# Editing an antibody Fv against a ketosteroid isomerase homolog

The target is a ketosteroid isomerase homolog. Its site spans strands, helices and loops, mixing hydrophobic patches with charged side chains.

Target: MTDGPELDPVSVAVRFNECINRRDPDAMSDLMSEDHCFVDTEGAVISGRQPCLDAWRVFFASFPDYRNHFASIIVRGGVATAVGHSVCSEPSLAGPALWTAVVRQNKVAEWRVYADTPEARTRLAIRQD

Starting design: VH: QVQLVQSGAEVKKPGASVKVSCKASGYTLKVYPMHWVRQAPGQGLEWMGRILFLSDLIKYAPRLQDRVTMTRDTSTSTVYMELSSLRSEDTAVYYCARGKMAFGGIGYWGQGTTVTVSS VL: DVVMTQSPLSLPVTLGQPASISCKSSQSLELEDGDSALNWFQQRPGQSPRRLIYEASIRDSGVPDRFSGSGSGTDFTLKISRVEAEDVGVYYCMQNIQLPYTFGQGTRLEIK

Modelled complex:
């Protein structure tokens, strides 16, 4: 276990996304809490670090060209919120997206993706700055 | 437009097996998990399991895990559910369902397949 | 397994009047972000189920705005602001926080 100083949630979220973009589930495991969960754009939930890693391994094998690009990321109360887009040859996986990472003790407790809609932006308190 | 078209009604005797198919159109099967849900006559809904992506990552409801098998054929965009050692309480309408997005929701449903188990 | 309990099980309603359906879970459905892993489905007579609501309060695409969901933790409500004839059917809540996914017993909505 790493006992280094507490990182800000932005740094943790960015590192987690870098692992997604490298398709590196082992490195992702090091950034996940044991009770980690993933939530998709329809509110479907995968609970637990190992079940989430199993799903990521399949996802990376299925979509080797998938990438997330963050245009901005801010933090409020231990939650990092990112605005950007995904690229992928599969059209349903590409386009504008929002993400949140709930960060606790330098680990991602929840990774969540949202469709970039006015409703989602309002829920996430995303303003034009 | 996503469409899930299931195989036709089946009548089976106790102890037999049934295999229901669910053919998908309007999307690539490897992208989306497929769920199976059943409904006994006059009863509520029971989740049976799901098959996830292109892998053998399959989860069954614990109550059925010894008798249910889910498989897929990506070349025909078809998912199968097989239930063995049939009993009268397995009489139900069987539905396939998937999310509207590439992850594991239950948004689109097939038309249902009636399976009747009687002696 | 998470037990989902609906009330009432039978709900006769006059056309144009509101309807309210309760769903309670045996354990919290709250996610780390504070949202809830709770869905509502409608099954019209002779039809397949259709999703109405996900995350307790988000209407699925194509669902009329007279349907709304609310609640958190273990207590959830589906409301129909003005019941129409096409709303006749059975309504189910479902939790998706853990496997196996589980449904409520269903609430049969009828026009009286």
């Amino acid at each position: 276990m790493t006992d280094g100083p507490e990182l800000d949630p932005v740094s943790v979220a960015v590192r987690f996304n870098e692992c997604i973009n490298r398709r590196d589930p082992d490195a992702m495991s090091d950034l996940m809490s044991e009770d980690h969960c993933f939530v998709d754009t329809e509110g479907a939930v995968i609970s637990g670090r190992q079940p989430c890693l199993d799903a990521w391994r399949v996802f990376f094998a299925s979509f080797p060209d998938y990438r997330n690009h963050f245009a901005s990321i801010i933090v409020r109360g231990g939650v990092a919120t990112a605005v950007g887009h995904s690229v992928c040859s599969e059209p349903s996986l590409a386009g504008p997206a929002l993400w949140t990472a709930v960060v606790r003790q330098n680990k991602v407790a929840e990774w969540r993706v949202y469709a970039d809609t006015p409703e989602a932006r309002t829920r996430l308190a995303i303003r034009q700055d | 437009q996503v469409q899930l078209v299931q195989s036709g009604a089946e009548v089976k005797k106790p102890g037999a097996s049934v295999k229901v198919s669910c053919k998908a159109s309007g999307y690539t099967l490897k992208v989306y998990p497929m769920h199976w849900v059943r409904q006994a006559p006059g009863q509520g809904l029971e989740w049976m399991g799901r098959i996830l992506f292109l892998s053998d990552l399959i989860k069954y409801a614990p109550r059925l895990q010894d008798r249910v098998t889910m498989t897929r054929d990506t070349s025909t965009s078809t998912v199968y559910m097989e239930l063995s050692s049939l009993r009268s309480e397995d009489t139900a309408v069987y539905y396939c369902a998937r999310g509207k997005m590439a992850f594991g929701g239950i948004g689109y449903w097939g038309q249902g397949t009636t399976v009747t188990v009687s002696s | 397994d998470v037990v989902m309990t609906q009330s009432p099980l039978s709900l006769p309603v006059t056309l144009g009047q509101p309807a309210s359906i309760s769903c309670k879970s045996s354990q919290s459905l709250e996610l780390e972000d504070g949202d809830s892993a709770l869905n509502w489905f409608q099954q019209r007579p002779g039809q397949s189920p259709r999703r109405l609501i996900y995350e307790a309060s988000i209407r699925d695409s194509g669902v009329p705005d007279r349907f709304s969901g609310s609640g958190s933790g273990t207590d959830f409500t589906l409301k129909i602001s003005r019941v129409e004839a096409e709303d006749v059917g059975v309504y189910y809540c479902m939790q998706n926080i853990q496997l196996p996914y589980t449904f409520g017993q269903g609430t049969r909505l009828e026009i009286k």

All structures here are modeled, so every effect on binding is a prediction, not a measurement. Binder residues are marked VH or VL, unmarked residues are the target's, and numbering is sequential along each chain. Each trial is compared with the working design, the best so far.

## Trial 1

VL E32 forms a salt bridge with R104 and lies against V102, A109 and E110. What does VL E32->Y do to binding?

Prediction: It weakens binding sharply. The variant has no reliable modeled pose, so it is only a guess that the ring is too bulky here.

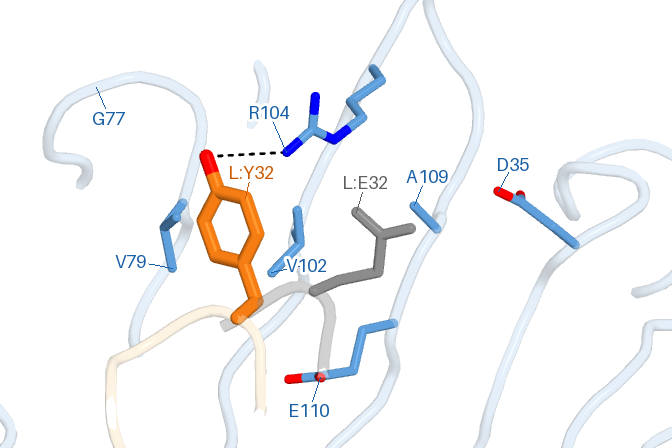
VL E32->Y near V102, R104 and E110, with the old side chain gray, the new one orange and target residues blue. Dashes in these pictures mark polar contacts in a single prediction; the text goes by what most predictions agree on, which may be fewer bonds.

## Trial 2

VH A102 only grazes S92 and L93. True or false: the VH A102->V variant and the working design bind about equally?

Prediction: True, and alanine stays. Valine reaches F59 and L93, but the added contact seems to count for little.

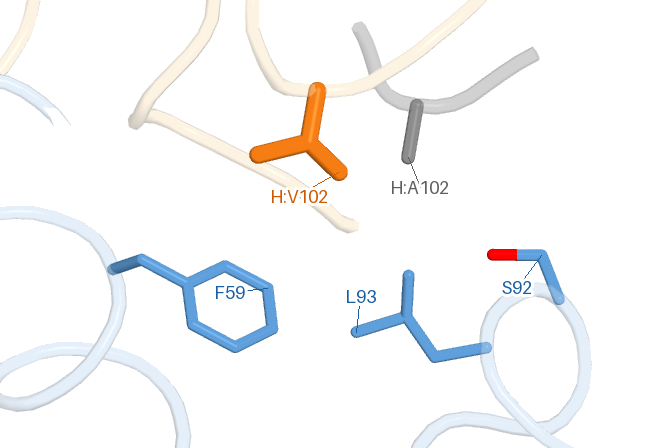
VH A102->V with F59, S92 and L93.

## Trial 3

VL D33 pairs with R112 but sits close to the like-charged E110. Would VL D33->L make the binder better?

Prediction: Probably, yes, and the edit is carried forward. Leucine settles against V79, T100 and V102. Relief from repulsion, perhaps helped by this packing, appears to outweigh the lost salt bridge.

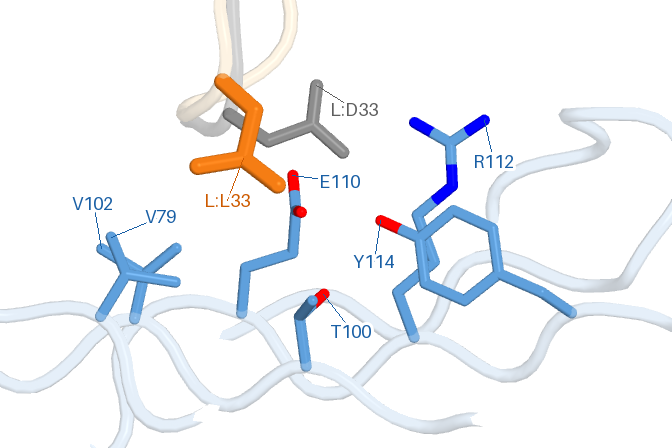
VL D33->L with V79, T100, V102, E110 and R112.

## Trial 4

VL L31 rests against V39. Would VL L31->P be a step backward?

Prediction: Yes, binding worsens, so leucine stays. Proline also touches V39, so the contacts do not explain the loss.

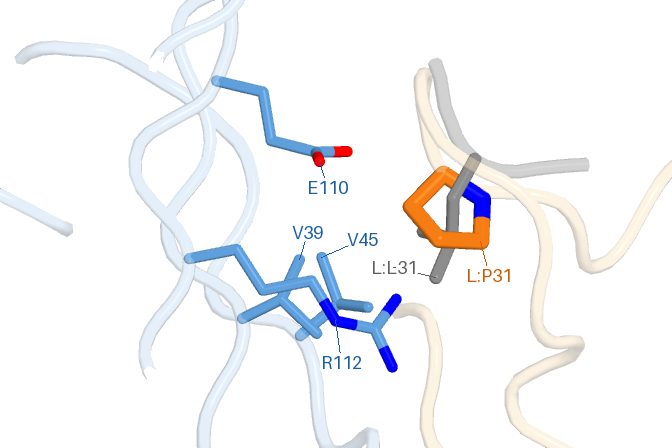
VL L31->P with V39 and V45.

## Trial 5

VH P33, in CDR-H1, makes no lasting contact with the target. What is the call on VH P33->F: keep, cut or indifferent?

Prediction: Keep; binding improves. Phenylalanine reaches I46, probably burying hydrophobic surface that proline leaves uncovered. Neighboring loop contacts with F63 and E90 also rearrange.

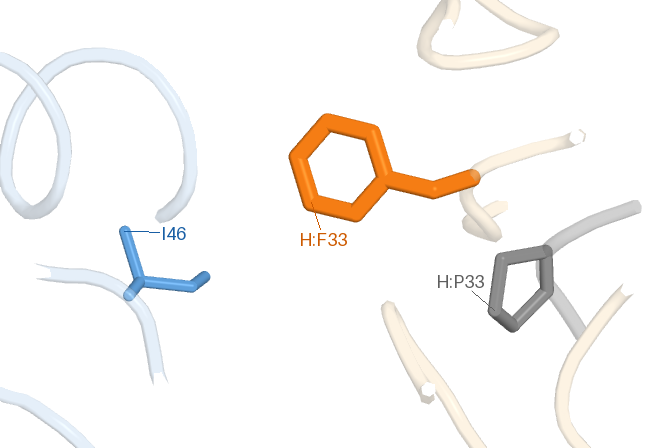
VH P33->F with I46.

## Trial 6

VH L52 leans on the helix residue V58. Is the VH L52->V variant expected to bind more strongly?

Prediction: No, it appears comparable, and leucine stays. The shorter valine hardly reaches V58, suggesting that this contact contributes little.

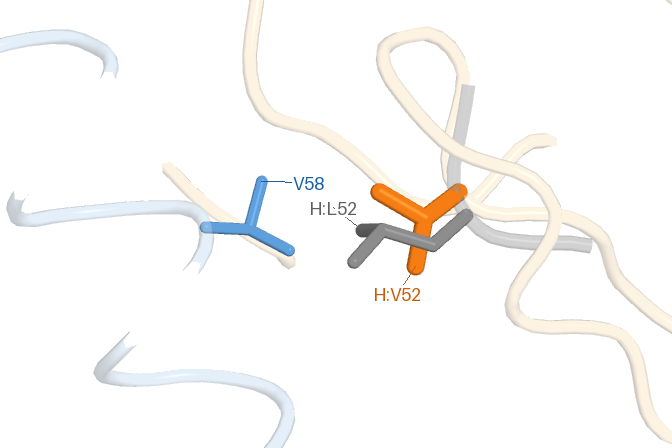
VH L52->V with V58.

## Trial 7

VH F103 nestles among F38, I46, A55 and F59, while VL D35 forms salt bridges with R112 and R123. What do VH F103->I and VL D35->R together do to binding?

Prediction: They weaken it greatly, and both are dropped. Isoleucine loses the ring's packing, though its backbone hydrogen-bonds to D40. Arginine gives up the salt bridges and puts positive charge beside R123. Either edit could explain the loss.

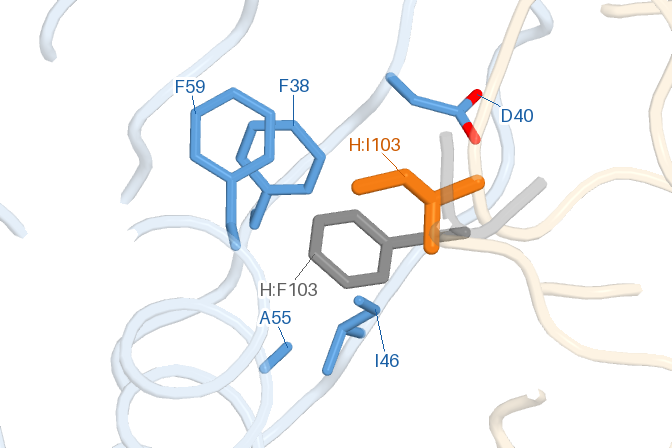
VH F103->I with F38, D40, I46, A55 and F59.

## Trial 8

VL E32 pairs with R104 and touches V102 and E110, but lies near the target's acidic D35. True or false: the VL E32->P variant and the working design bind about equally?

Prediction: False; the variant binds better and becomes the working design. Proline fits against C37, V102, A109 and E110, and its backbone hydrogen-bonds to R104. A compact, neutral residue probably eases repulsion and may steady the loop.

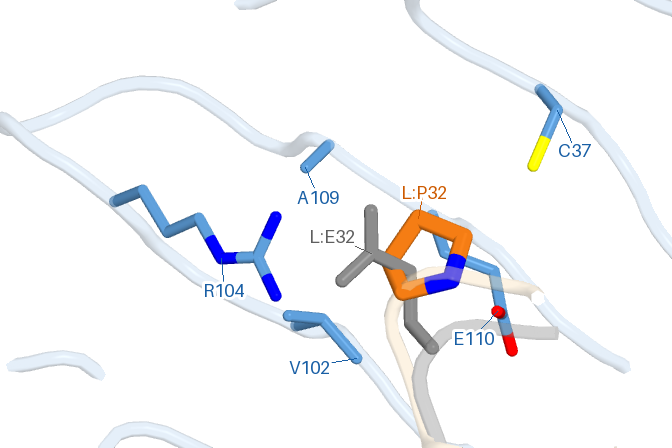
VL E32->P with C37, V102, R104, A109 and E110.

## Trial 9

VH Y27 hydrogen-bonds to E90 and S92, while VL A37 just brushes V45. Would VH Y27->R with VL A37->V make the binder better?

Prediction: Probably not; it looks far worse, and neither is kept. Arginine finds no stable partner. Valine presses on V45, which loses its contact with VL L31. Crowding is possible, but this trial alone cannot separate the edits.

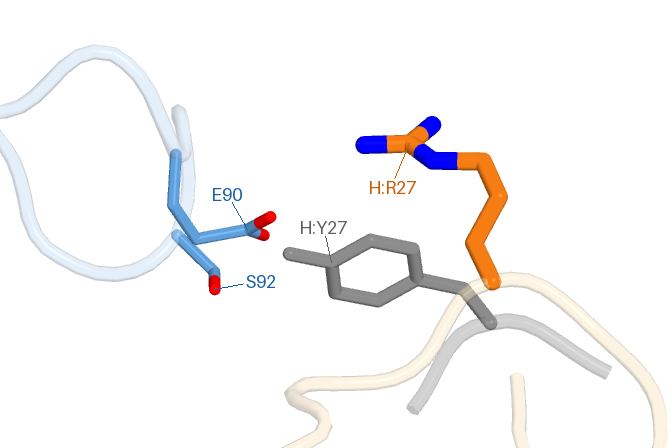
VH Y27->R with E90 and S92.

## Trial 10

VL P32 sits against C37, V102, A109 and E110. Would VL P32->Y be a step backward?

Prediction: Yes, binding worsens greatly, so proline stays. Tyrosine touches much the same patch and hydrogen-bonds to the target's D35, but VL L33 and VL Y101 lose hydrogen bonds. The large ring may push the light chain out of position.

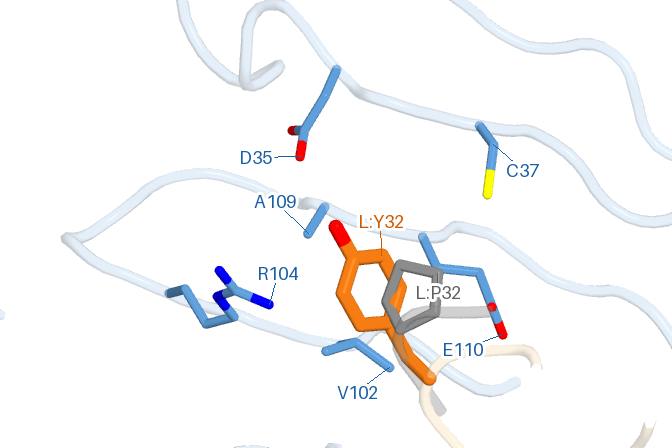
VL P32->Y with the target's D35, V102, R104, A109 and E110.

## Trial 11

VL Y101 hydrogen-bonds to the backbone of V45. What is the call on VL Y101->F: keep, cut or indifferent?

Prediction: Indifferent; binding is flat, and tyrosine stays. Removing the hydroxyl removes the bond, which may be worth little more than a bond to water.

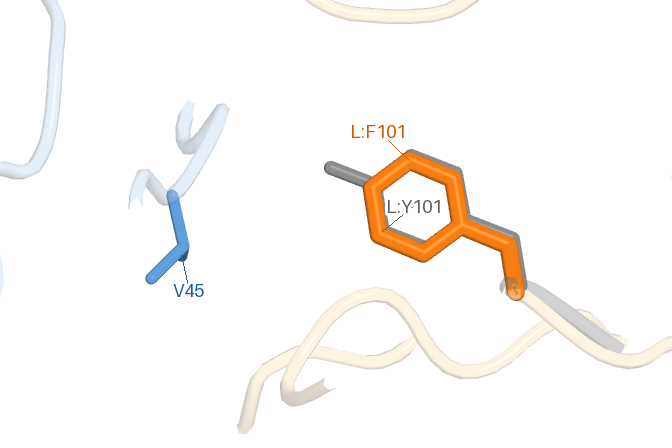
VL Y101->F with V45.

## Trial 12

VH Y27 hydrogen-bonds to E90 and S92. Is a variant with only VH Y27->R expected to bind more strongly?

Prediction: No, it appears comparable and is not adopted. Arginine now forms a salt bridge with E90. Its tolerance here points to VL A37->V, alone or in combination, as the problem in trial 9.

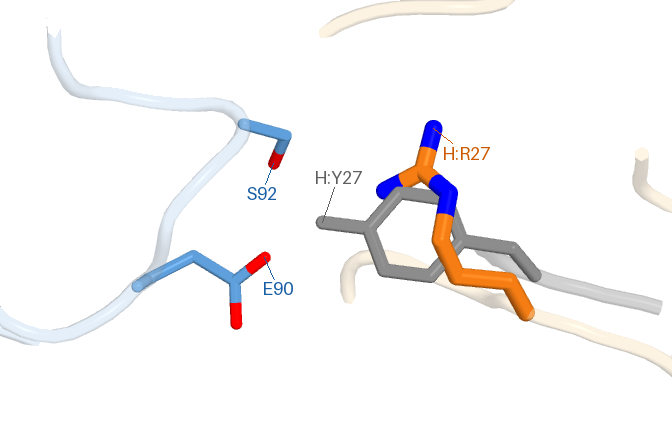
VH Y27->R with E90 and S92.

## Trial 13

Besides its hydrogen bonds, VH Y27 lies against S92. What does VH Y27->N do to binding?

Prediction: Nothing notable; binding holds steady, and tyrosine stays. Asparagine makes no persistent contact, so this position probably bears little load.

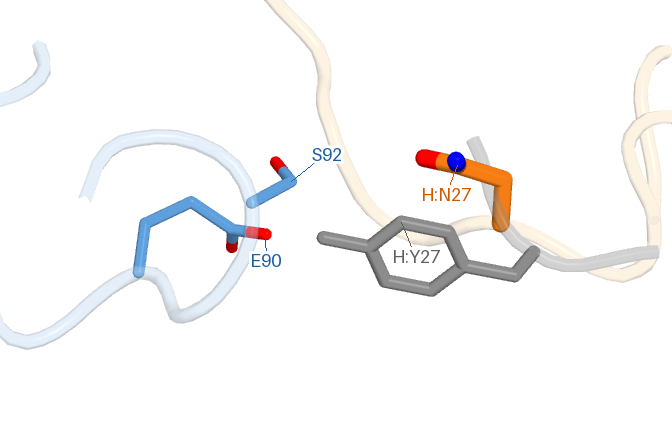
VH Y27->N with E90 and S92.

## Trial 14

VL N96 hydrogen-bonds to the backbone of G43. True or false: the VL N96->T variant and the working design bind about equally?

Prediction: False; the variant binds far worse and is dropped. Threonine only skims G43, A44 and V45, and VL L31 and VL P32 also lose contacts. The shorter, branched side chain probably cannot reach the backbone and may disturb its neighbors.

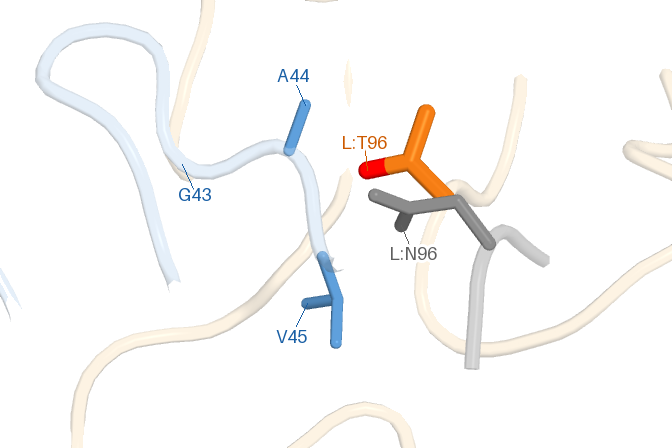
VL N96->T with G43, A44 and V45.

## Trial 15

VH L54 scarcely meets V58 and S62, while VL I97 hydrogen-bonds to S47 through its backbone. Would VH L54->N with VL I97->R make the binder better?

Prediction: Probably, yes, and both are carried forward. Asparagine hydrogen-bonds to S62, while arginine keeps the backbone bond and adds a side-chain bond to S47. Polar partners plausibly suit these serines, though neither edit can be credited alone.

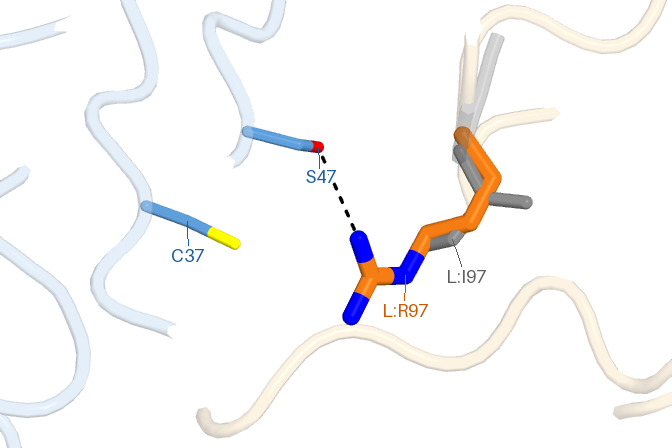
VL I97->R with C37 and S47.

## Trial 16

VH F103 contacts F38, I46, A55 and F59, and VL N96 bonds to the backbone of G43. Would VH F103->I with VL N96->W be a step backward?

Prediction: Yes, binding worsens greatly, and both are dropped. No dependable pose emerges, so new contacts are unknown. Lost aromatic packing and tryptophan's bulk are both plausible causes.

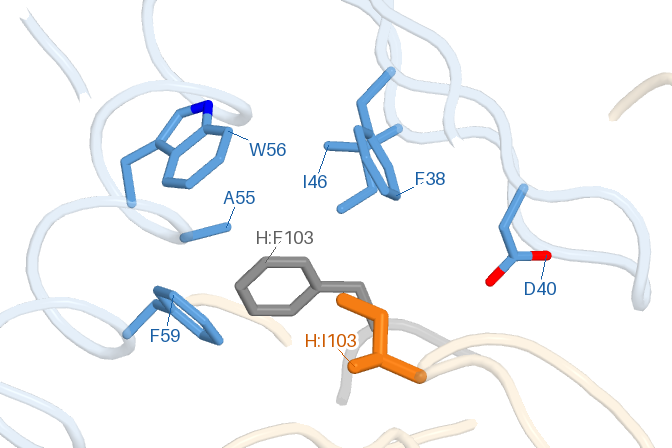
VH F103->I with F38, I46, A55, W56 and F59.

## Trial 17

VH L57 touches D54 and V58, while VL L33 touches V79 and V102. What is the call on VH L57->I with VL L33->A: keep, cut or indifferent?

Prediction: Indifferent; binding is flat, and both leucines stay. Isoleucine retains only D54, and alanine loses the packing but keeps a backbone bond to E110. Unless the edits offset each other, trial 3's gain probably owes more to removing charge than to leucine's size.

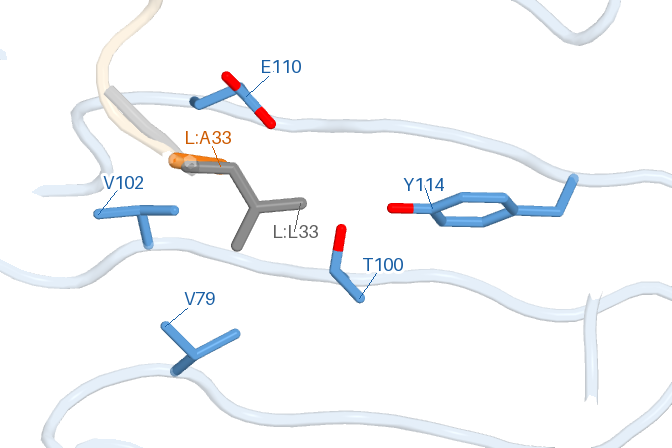
VL L33->A with V79, V102 and E110.

## The final design and what the target wants

The best design comes from trial 15 and carries VH P33->F, VH L54->N, VL E32->P, VL D33->L and VL I97->R. It is predicted to bind far better than the start.

Final design: VH: QVQLVQSGAEVKKPGASVKVSCKASGYTLKVYFMHWVRQAPGQGLEWMGRILFNSDLIKYAPRLQDRVTMTRDTSTSTVYMELSSLRSEDTAVYYCARGKMAFGGIGYWGQGTTVTVSS VL: DVVMTQSPLSLPVTLGQPASISCKSSQSLELPLGDSALNWFQQRPGQSPRRLIYEASIRDSGVPDRFSGSGSGTDFTLKISRVEAEDVGVYYCMQNRQLPYTFGQGTRLEIK

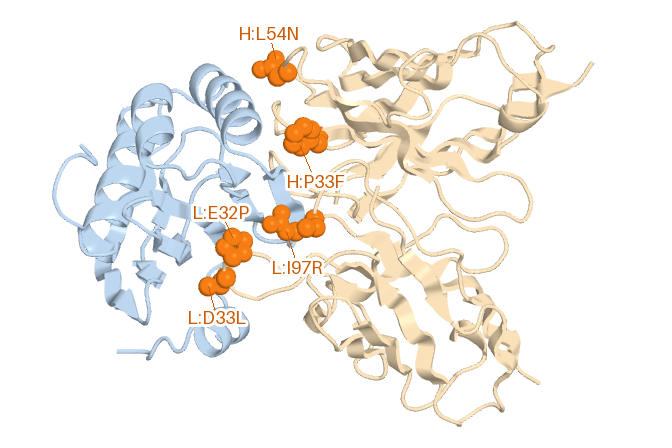
The final complex, with the target pale blue, the binder pale orange and side chains that differ from the start as orange spheres.

The predictions favor an aromatic ring at VH 33 against I46, and asparagine at VL 96 to reach the backbone of G43. In CDR-L1 they favor leucine at VL 31, proline at VL 32 and a nonpolar residue at VL 33. Acids at the last two positions fare worse despite their salt bridges, probably because target acids lie nearby.

Paired edits give less certain support to phenylalanine at VH 103 against F38 and F59, an acid at VL 35 facing R112 and R123, and hydrogen-bonding side chains at VH 54 and VL 97 for S62 and S47. VH 27, VH 52, VH 102 and VL 101 tolerate the substitutions tried.

The predictions argue against tyrosine at VL 32, proline at VL 31 and threonine at VL 96, and more tentatively against positive charge at VL 35 or extra bulk at VL 37.